The target was endoribonuclease YbeY from Mycoplasmatota.

Target sequence: MINHFDLKKVPPSIKEDFSEILKIINQCFSSHFKVKNNLFYELSFVSEKQSLQLNSSLRNKEYVADIISVCLWENAEIITPLLGEIFICSKKIAKDAIKYDVNFWYLLIRMIIHGLLHLLEFDHEQSDAYEYVTLTIQEQIVNKVIKTAKKKIWKNQELLSLLG

Starting minibinder: SRRRRRRVRRLRRRWREAYQRAGEELADARQEDGRPDLDRLTPRQRRAIAEFIEAFDAYANERAGVAEEIGEEFLERLLAR

Folding the sequences together gives this model.
Amino acid sequence: MINHFDLKKVPPSIKEDFSEILKIINQCFSSHFKVKNNLFYELSFVSEKQSLQLNSSLRNKEYVADIISVCLWENAEIITPLLGEIFICSKKIAKDAIKYDVNFWYLLIRMIIHGLLHLLEFDHEQSDAYEYVTLTIQEQIVNKVIKTAKKKIWKNQELLSLLG
Amino acid sequence: SRRRRRRVRRLRRRWREAYQRAGEELADARQEDGRPDLDRLTPRQRRAIAEFIEAFDAYANERAGVAEEIGEEFLERLLAR
Repeated sequence: MINHFDLKKVPPSIKEDFSEILKIINQCFSSHFKVKNNLFYELSFVSEKQSLQLNSSLRNKEYVADIISVCLWENAEIITPLLGEIFICSKKIAKDAIKYDVNFWYLLIRMIIHGLLHLLEFDHEQSDAYEYVTLTIQEQIVNKVIKTAKKKIWKNQELLSLLG
Repeated sequence: SRRRRRRVRRLRRRWREAYQRAGEELADARQEDGRPDLDRLTPRQRRAIAEFIEAFDAYANERAGVAEEIGEEFLERLLAR
């Protein structure tokens, strides 16, 4: 069972619906795998400045990232139920959603699932073949999330736009 | 335990091998934009994904079992930060 145990700084604009969306993500993600033990992750929203700083210090990149994941499972010497932490820059996601003409919530959901797969040591950088396996599983889970979310009532208008 | 940690490493290797096989099977399903077309996966490709997931589940369950063997004090410190 994969669940968050810490959720920090949810932007007010999405706060009413985000908790429930994240519960659906956790449920669909967990149902896709048959892991019996409880596994946990942290999820934090960060500013563009914080994203830039994290990307620089953790990845040696000098741009604002929409998502940064820190995988604790990658280290074979440390075995813990904490998978790691996902840092999300919602402002960067909103800008990318406009730039690529994609719904904000769709992109947010995809990015969270992408980060979770990375926390489980799924690769998308070593070869095109590994990336395509990861993207296939990612999109299967995204489809489950959208299908499940359509069965519920939401307040955010952009989210209703995605699900309607 | 040391025996269980050795099994975790073995299961991870098997999972990575299943990963490679699934990647090879999916090479023919790539679209021009790099996006997967879930509606066009063949039965063989679907089996390769299922085998990948089964291998991952075996690895992840064994690894999570080792984490439970780690003392509650360590986990409490890590989760309480």

All structures and binding effects described here, however plausible, were computed rather than measured.

## Step 1: L75R+L78F

Per the model, L75R+L78F probably left recognition of the target intact. Both positions lay late in the binder's second helix and made no lasting contact with the target before or after, which presumably explained the tolerance for a new charge and a new ring. The starting design remained the baseline, the best design so far.

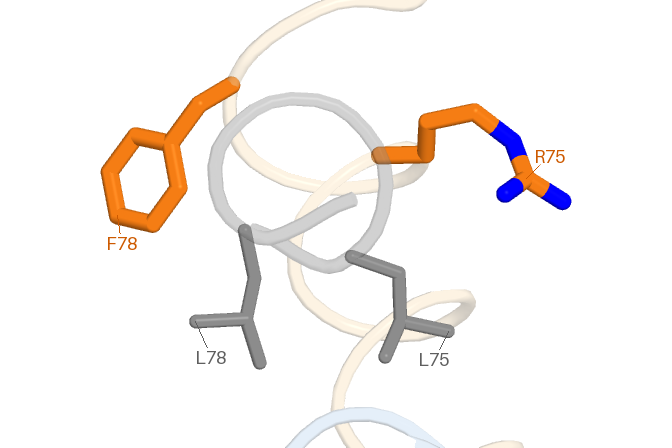
L75R and L78F, with the old binder laid onto the new pose and no target residue near enough to draw; close-ups show old side chains in gray, new ones in orange and target residues in blue. Only one of the repeated predictions is pictured each time, with dashes for its possible hydrogen bonds; the text follows the consensus of the predictions, so the two can differ.

## Step 2: R12Y+A60V+L79I

The R12Y+A60V+L79I variant was predicted to be about as able to bind as the baseline, and was not kept. In the first helix, R12 had formed a salt bridge with target E121, which Y12 only grazed, suggesting that this charge pair was dispensable. In the second, V60 rested against target V35 and W73 as alanine had. Position 79 stayed clear of the target.

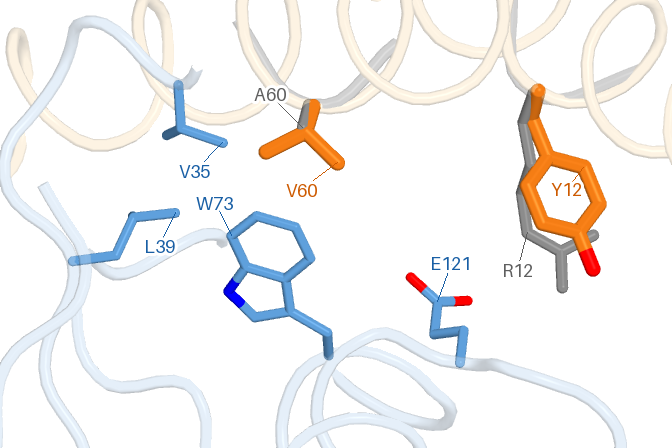
A60V and R12Y with target V35, L39, W73 and E121.

## Step 3: Y19R+D57E

Y19R+D57E registered as a predicted regression and was dropped. Y19, in the first helix, had lain against target D123, Y130 and V133 while hydrogen-bonding to T134 and the D123 backbone. R19 kept only the Y130 contact, perhaps because a flexible, charged chain is a poor substitute for a rigid ring with a hydroxyl. In the second helix, E57 preserved aspartate's contacts with target F33 and K34.

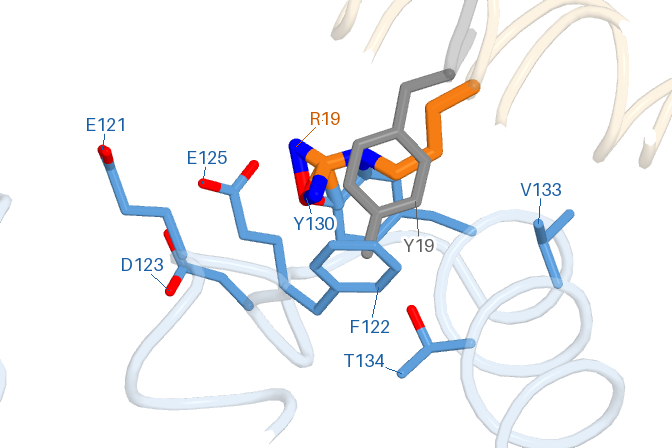
Y19R with target D123, Y130, V133 and T134.

## Step 4: G34M+L38E+R63V

If tested, G34M+L38E+R63V was expected to fall behind the baseline, so it was set aside. In the binder's connecting loop, M34 was as marginal as glycine had been. L38 had covered target T136, E139 and Q140, whereas E38 met only Q140. In the second helix, V63 still touched target W73 but lost arginine's I79 contact, E121 salt bridge and hydrogen bonds to the W73 and N75 backbones. Either loss could have mattered.

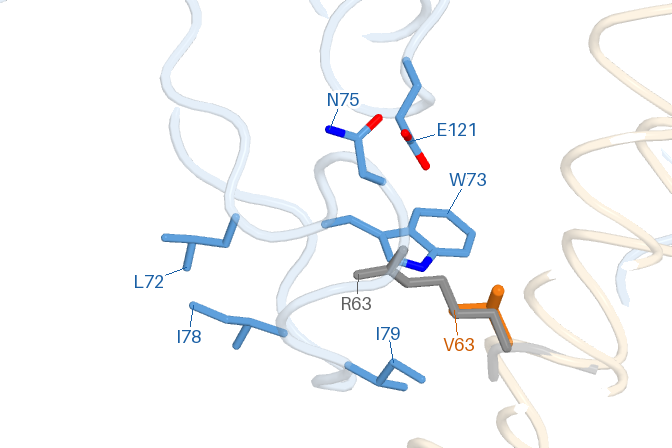
R63V with target W73, N75, I79 and E121.

## Step 5: L26Y+I70N

L26Y+I70N was annotated as preserving predicted affinity, and the baseline stood. Y26, in the first helix, kept leucine's contacts with target Y132 and V133 and added a hydrogen bond to T136. N70, in the second, exchanged nonpolar contact with target I79 for a hydrogen bond to its backbone. Elsewhere, binder R16 lost its salt bridge to target D123. New hydrogen bonds need not bring a net gain, since they replace bonds to water.

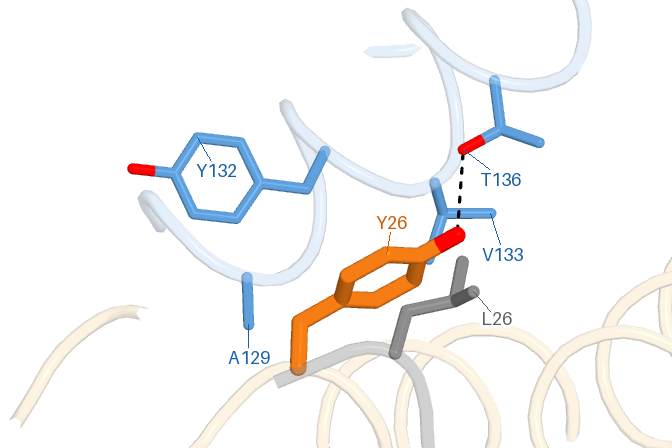
L26Y with target Y132, V133 and T136.

## Step 6: Q20K+I70M

According to the model, Q20K+I70M probably left recognition unchanged, and it was not adopted. K20 leaned against target Y130 as glutamine had, both offering a stretch of methylene groups to the ring. M70 gave up isoleucine's contact with target I79. Together with step 5, this suggested that little depended on position 70.

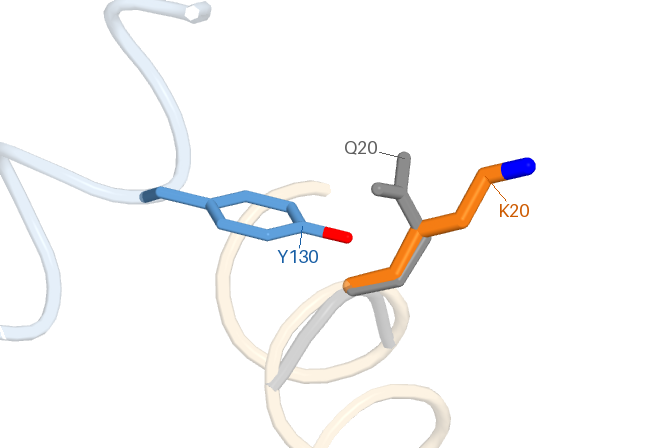
Q20K with target Y130.

## Step 7: D57E+E68R+L75M

The D57E+E68R+L75M variant was modelled as equally able to bind, leaving the baseline in place. All three replacements lay in the second helix. E57 again retained the contacts with target F33 and K34, R68 lost glutamate's hydrogen bond to target N37, and M75 stayed off the interface. Because D57E was tolerated here, Y19R became the likelier cause of the decline in step 3.

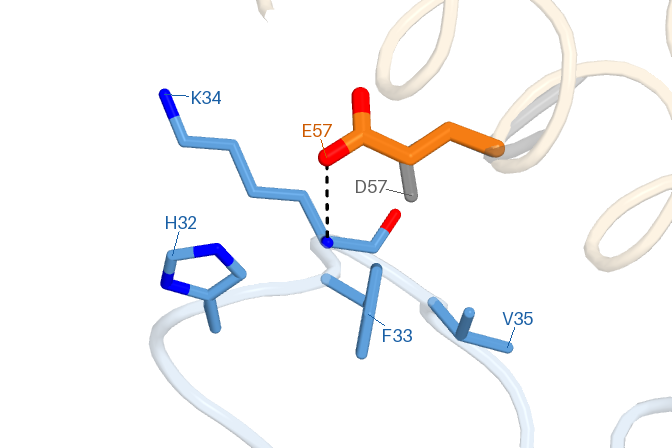
D57E with target F33 and K34.

## Step 8: F56Q+Y59T+R81M

F56Q+Y59T+R81M was a large predicted regression and was discarded. F56, in the second helix, had sat against the hydrophobic target residues F33, L120 and F122, and polar Q56 no longer reached L120. Y59 had touched and hydrogen-bonded to target E121, while the shorter T59 held no contact. Terminal position 81 remained uninvolved. Binder W15 and R16 also lost contacts, so removing both rings may have loosened the surrounding interface.

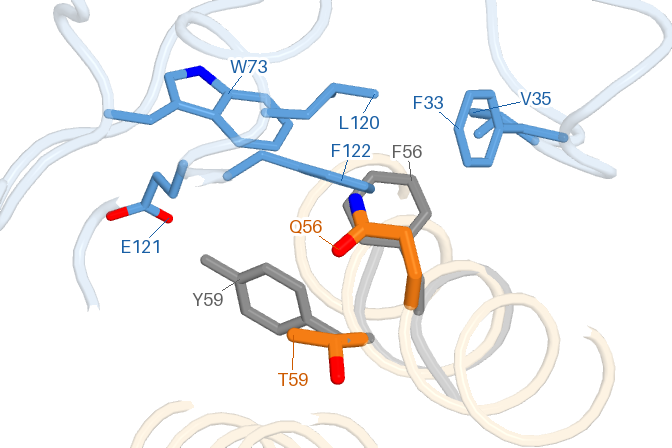
F56Q and Y59T with target F33, L120, E121 and F122.

## Step 9: R5K+L75A

In a test, R5K+L75A was expected to come out level with the baseline, and it was not carried forward. Near the start of the first helix, K5 settled against target I79, which arginine had only brushed. A75, like every residue tried there, made no lasting contact. Both positions appeared peripheral.

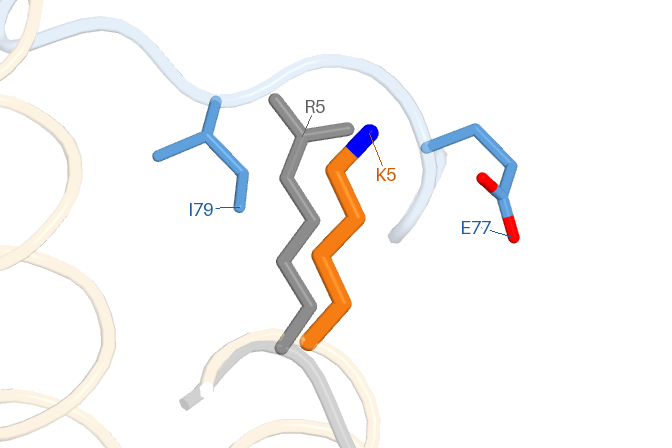
R5K with target E77 and I79.

## Step 10: W15H+L26S+D57K

W15H+L26S+D57K was annotated as sharply lowering predicted affinity and was dropped. W15, in the first helix, had rested on target E121 and F122, and the smaller H15 held neither. S26 kept target Y132 but lost V133. K57 still touched target F33 and K34 but lost the hydrogen bond to the K34 backbone. Reduced hydrophobic coverage and a new positive charge beside a lysine were both plausible costs, and this step could not separate them.

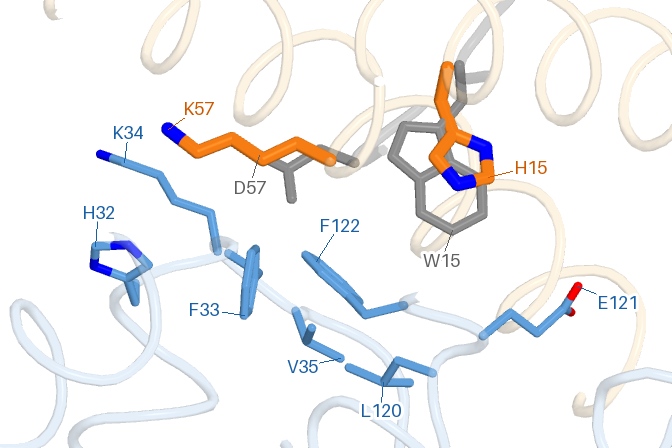
D57K and W15H with target F33, K34, E121 and F122.

## Step 11: P36L+A64S

Per the model, P36L+A64S probably left recognition intact, so the baseline did not change. In the loop, P36 had touched target Y132, L135 and T136, of which L36 kept only Y132. In the second helix, S64 added a hydrogen bond to target N37 and contact with L39. The changes may have offset each other, or each may have mattered little.

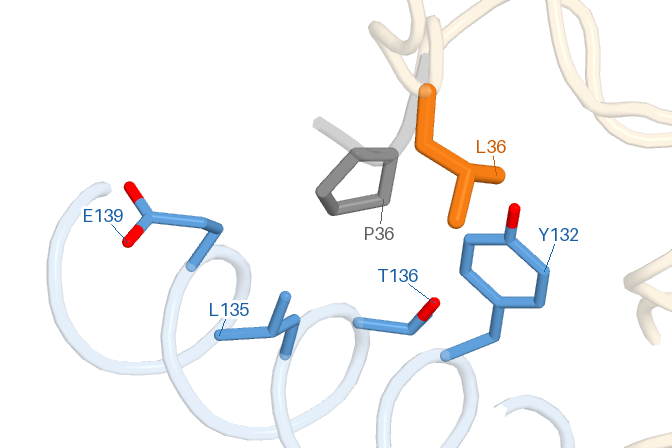
P36L with target Y132, L135 and T136.

## Step 12: R12Y+G23V

The R12Y+G23V variant was predicted to be better able to bind and became the baseline. Y12 again gave up the salt bridge to target E121. G23, in the first helix, had scarcely reached target A129 and V133, whereas V23 fitted against both and against Y130. Binder Y19 also gained a hydrogen bond to the target's Y130 backbone. Valine can fill space that glycine leaves empty, a plausible reason for the gain, although neither replacement was tried alone.

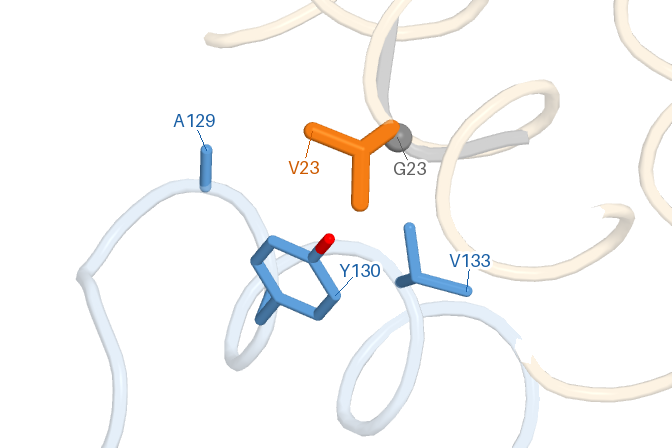
G23V with target A129, Y130 and V133.

## Step 13: Y19F+D57N+R63H

Y19F+D57N+R63H came out as a predicted regression from the new baseline and was not kept. F19 lay against target F122, Y130 and V133, but lacked tyrosine's hydrogen bonds to T134 and the D123 and Y130 backbones. N57 lost target K34 and hydrogen-bonded to the F33 backbone instead. H63 maintained contact with target W73 and I79 and hydrogen-bonded to W73 and the T80 backbone. As in step 3, the decline coincided with loss of the Y19 hydroxyl.

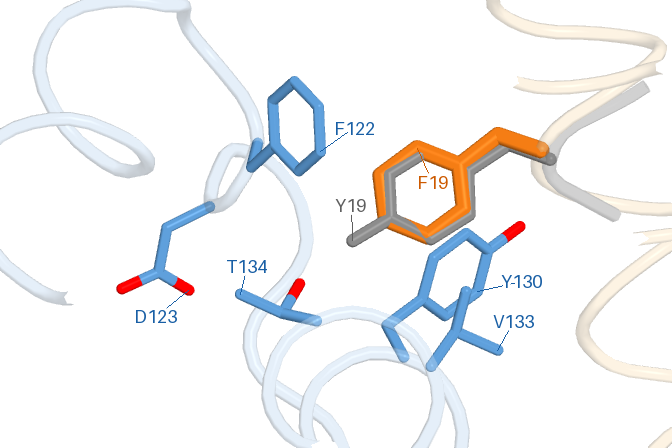
Y19F with target F122, D123, Y130, V133 and T134.

## Step 14: I49V+D57T+R63H

If tested, I49V+D57T+R63H was expected to finish ahead of the baseline, and all three replacements were carried forward. In the second helix, V49 drew back from target I137. T57 touched target F33 and hydrogen-bonded to its backbone, giving up K34. H63 again added a bond to the target's T80 backbone while holding W73 and I79. The contacts did not single out a source for the gain. However, positions 57 and 63 behaved much as in step 13, which pointed to Y19F as the likelier liability there.

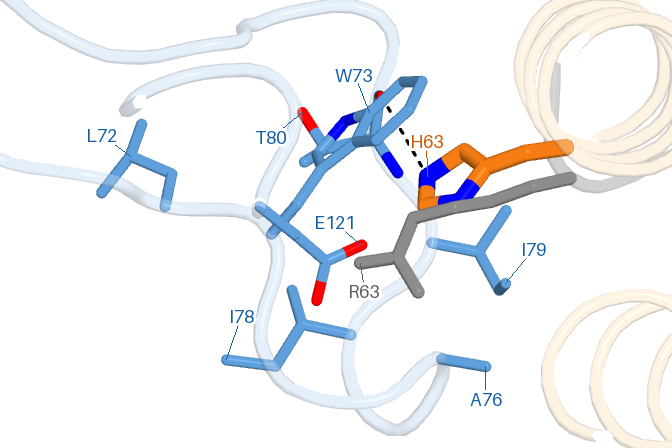
R63H with target W73, I79 and T80.

## Step 15: R30Y+R35E+F56H

R30Y+R35E+F56H was annotated as lowering predicted affinity and was set aside. Late in the first helix, Y30 kept target A129 and Y132 but lost D128. In the loop, R35 had only skimmed target Y132, while E35 formed a salt bridge with target R110 but approached the like-charged E139. H56 hydrogen-bonded to the target's L120 backbone and lost F33. As in step 8, a more polar residue at 56 covered less of the hydrophobic patch, a possible cost.

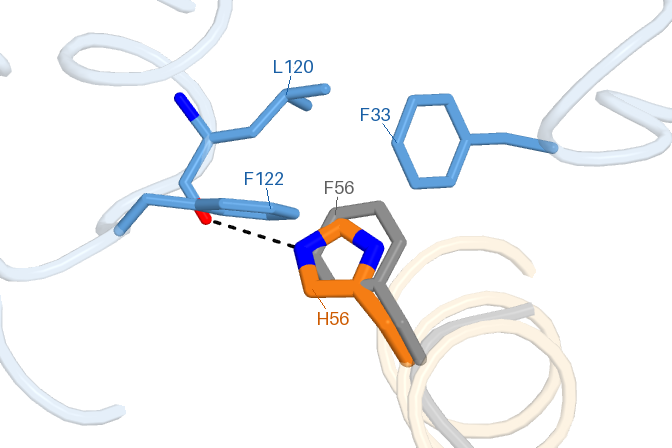
F56H with target F33, L120 and F122.

## Step 16: L38N+T57L+G65N

In the model, L38N+T57L+G65N probably impaired recognition severely, and it was discarded. N38 hydrogen-bonded to target Q140 and the T136 backbone but no longer lay against T136 and E139. L57 lost both the contact and the hydrogen bond with target F33, touching K34 instead. N65, in the second helix, gained a hydrogen bond to target N37. The added polar bonds apparently could not make up for the losses.

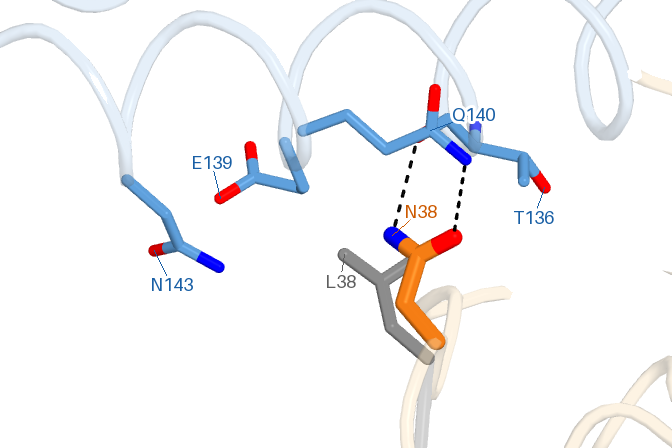
L38N with target T136, E139 and Q140.

## Step 17: W15F+R30Y+R35E

The W15F+R30Y+R35E variant was predicted to be less able to bind, and the baseline stood. F15 kept target F122 but lost E121. Y30 touched target D128 and Y132 but lost A129, and the E35 backbone hydrogen-bonded to Y132 while binder A29 lost its own such bond. R30Y+R35E had also featured in the decline at step 15, so the fault could have lain with that pair, the smaller ring at 15, or both.

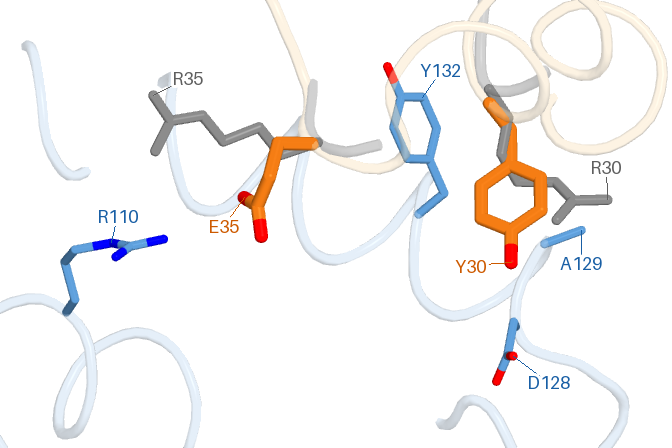
R30Y and R35E with target R110, D128, A129 and Y132.

## The final design and the target's preferences

The best design came from step 14 and carried R12Y+G23V+I49V+D57T+R63H. It was predicted to bind better than the start, with a confidently modelled interface.

Final minibinder: SRRRRRRVRRLYRRWREAYQRAVEELADARQEDGRPDLDRLTPRQRRAVAEFIEAFTAYANEHAGVAEEIGEEFLERLLAR

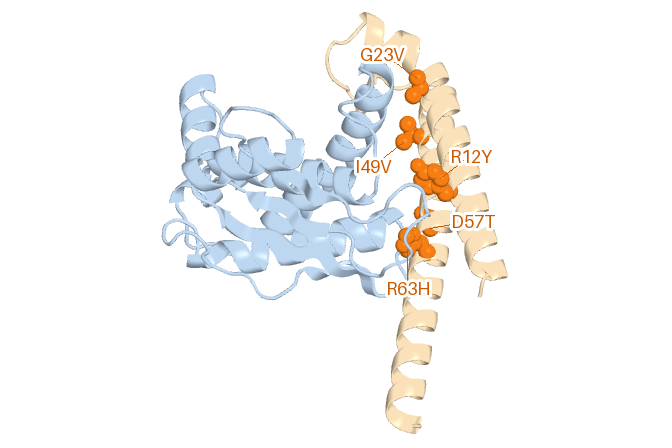
The whole final complex, with the target in pale blue, the binder in pale orange and side chains that differ from the start as orange spheres.

Because replacements always came in groups, the preferences at single positions remained inferences. The predictions favored an aromatic core on the binder: W15 against target E121 and F122, F56 against target F33, L120 and F122, and Y59 reaching target E121. F52, never varied, joined it against target F122, V133 and I137. At 19 they favored tyrosine, with a ring for target Y130 and V133 and a hydroxyl for the nearby polar groups.

Around that core, they favored valine at 23 against target A129, Y130 and V133, a bulky residue at 26, and leucine at 38 over target T136, E139 and Q140. Position 57 did best with threonine, within designs where it could hydrogen-bond to the target's F33 or K34 backbone. Position 63 accommodated arginine or histidine, both spanning target W73 and I79. Binder positions 5, 20, 70 and 75 appeared permissive, and the salt bridge from 12 seemed unnecessary.

The predictions argued against shrinking the core rings, removing the Y19 hydroxyl, making 38 or 56 polar, placing lysine or leucine at 57, and combining R30Y with R35E. Overall, they favored keeping hydrophobic surface covered over trading that coverage for extra hydrogen bonds.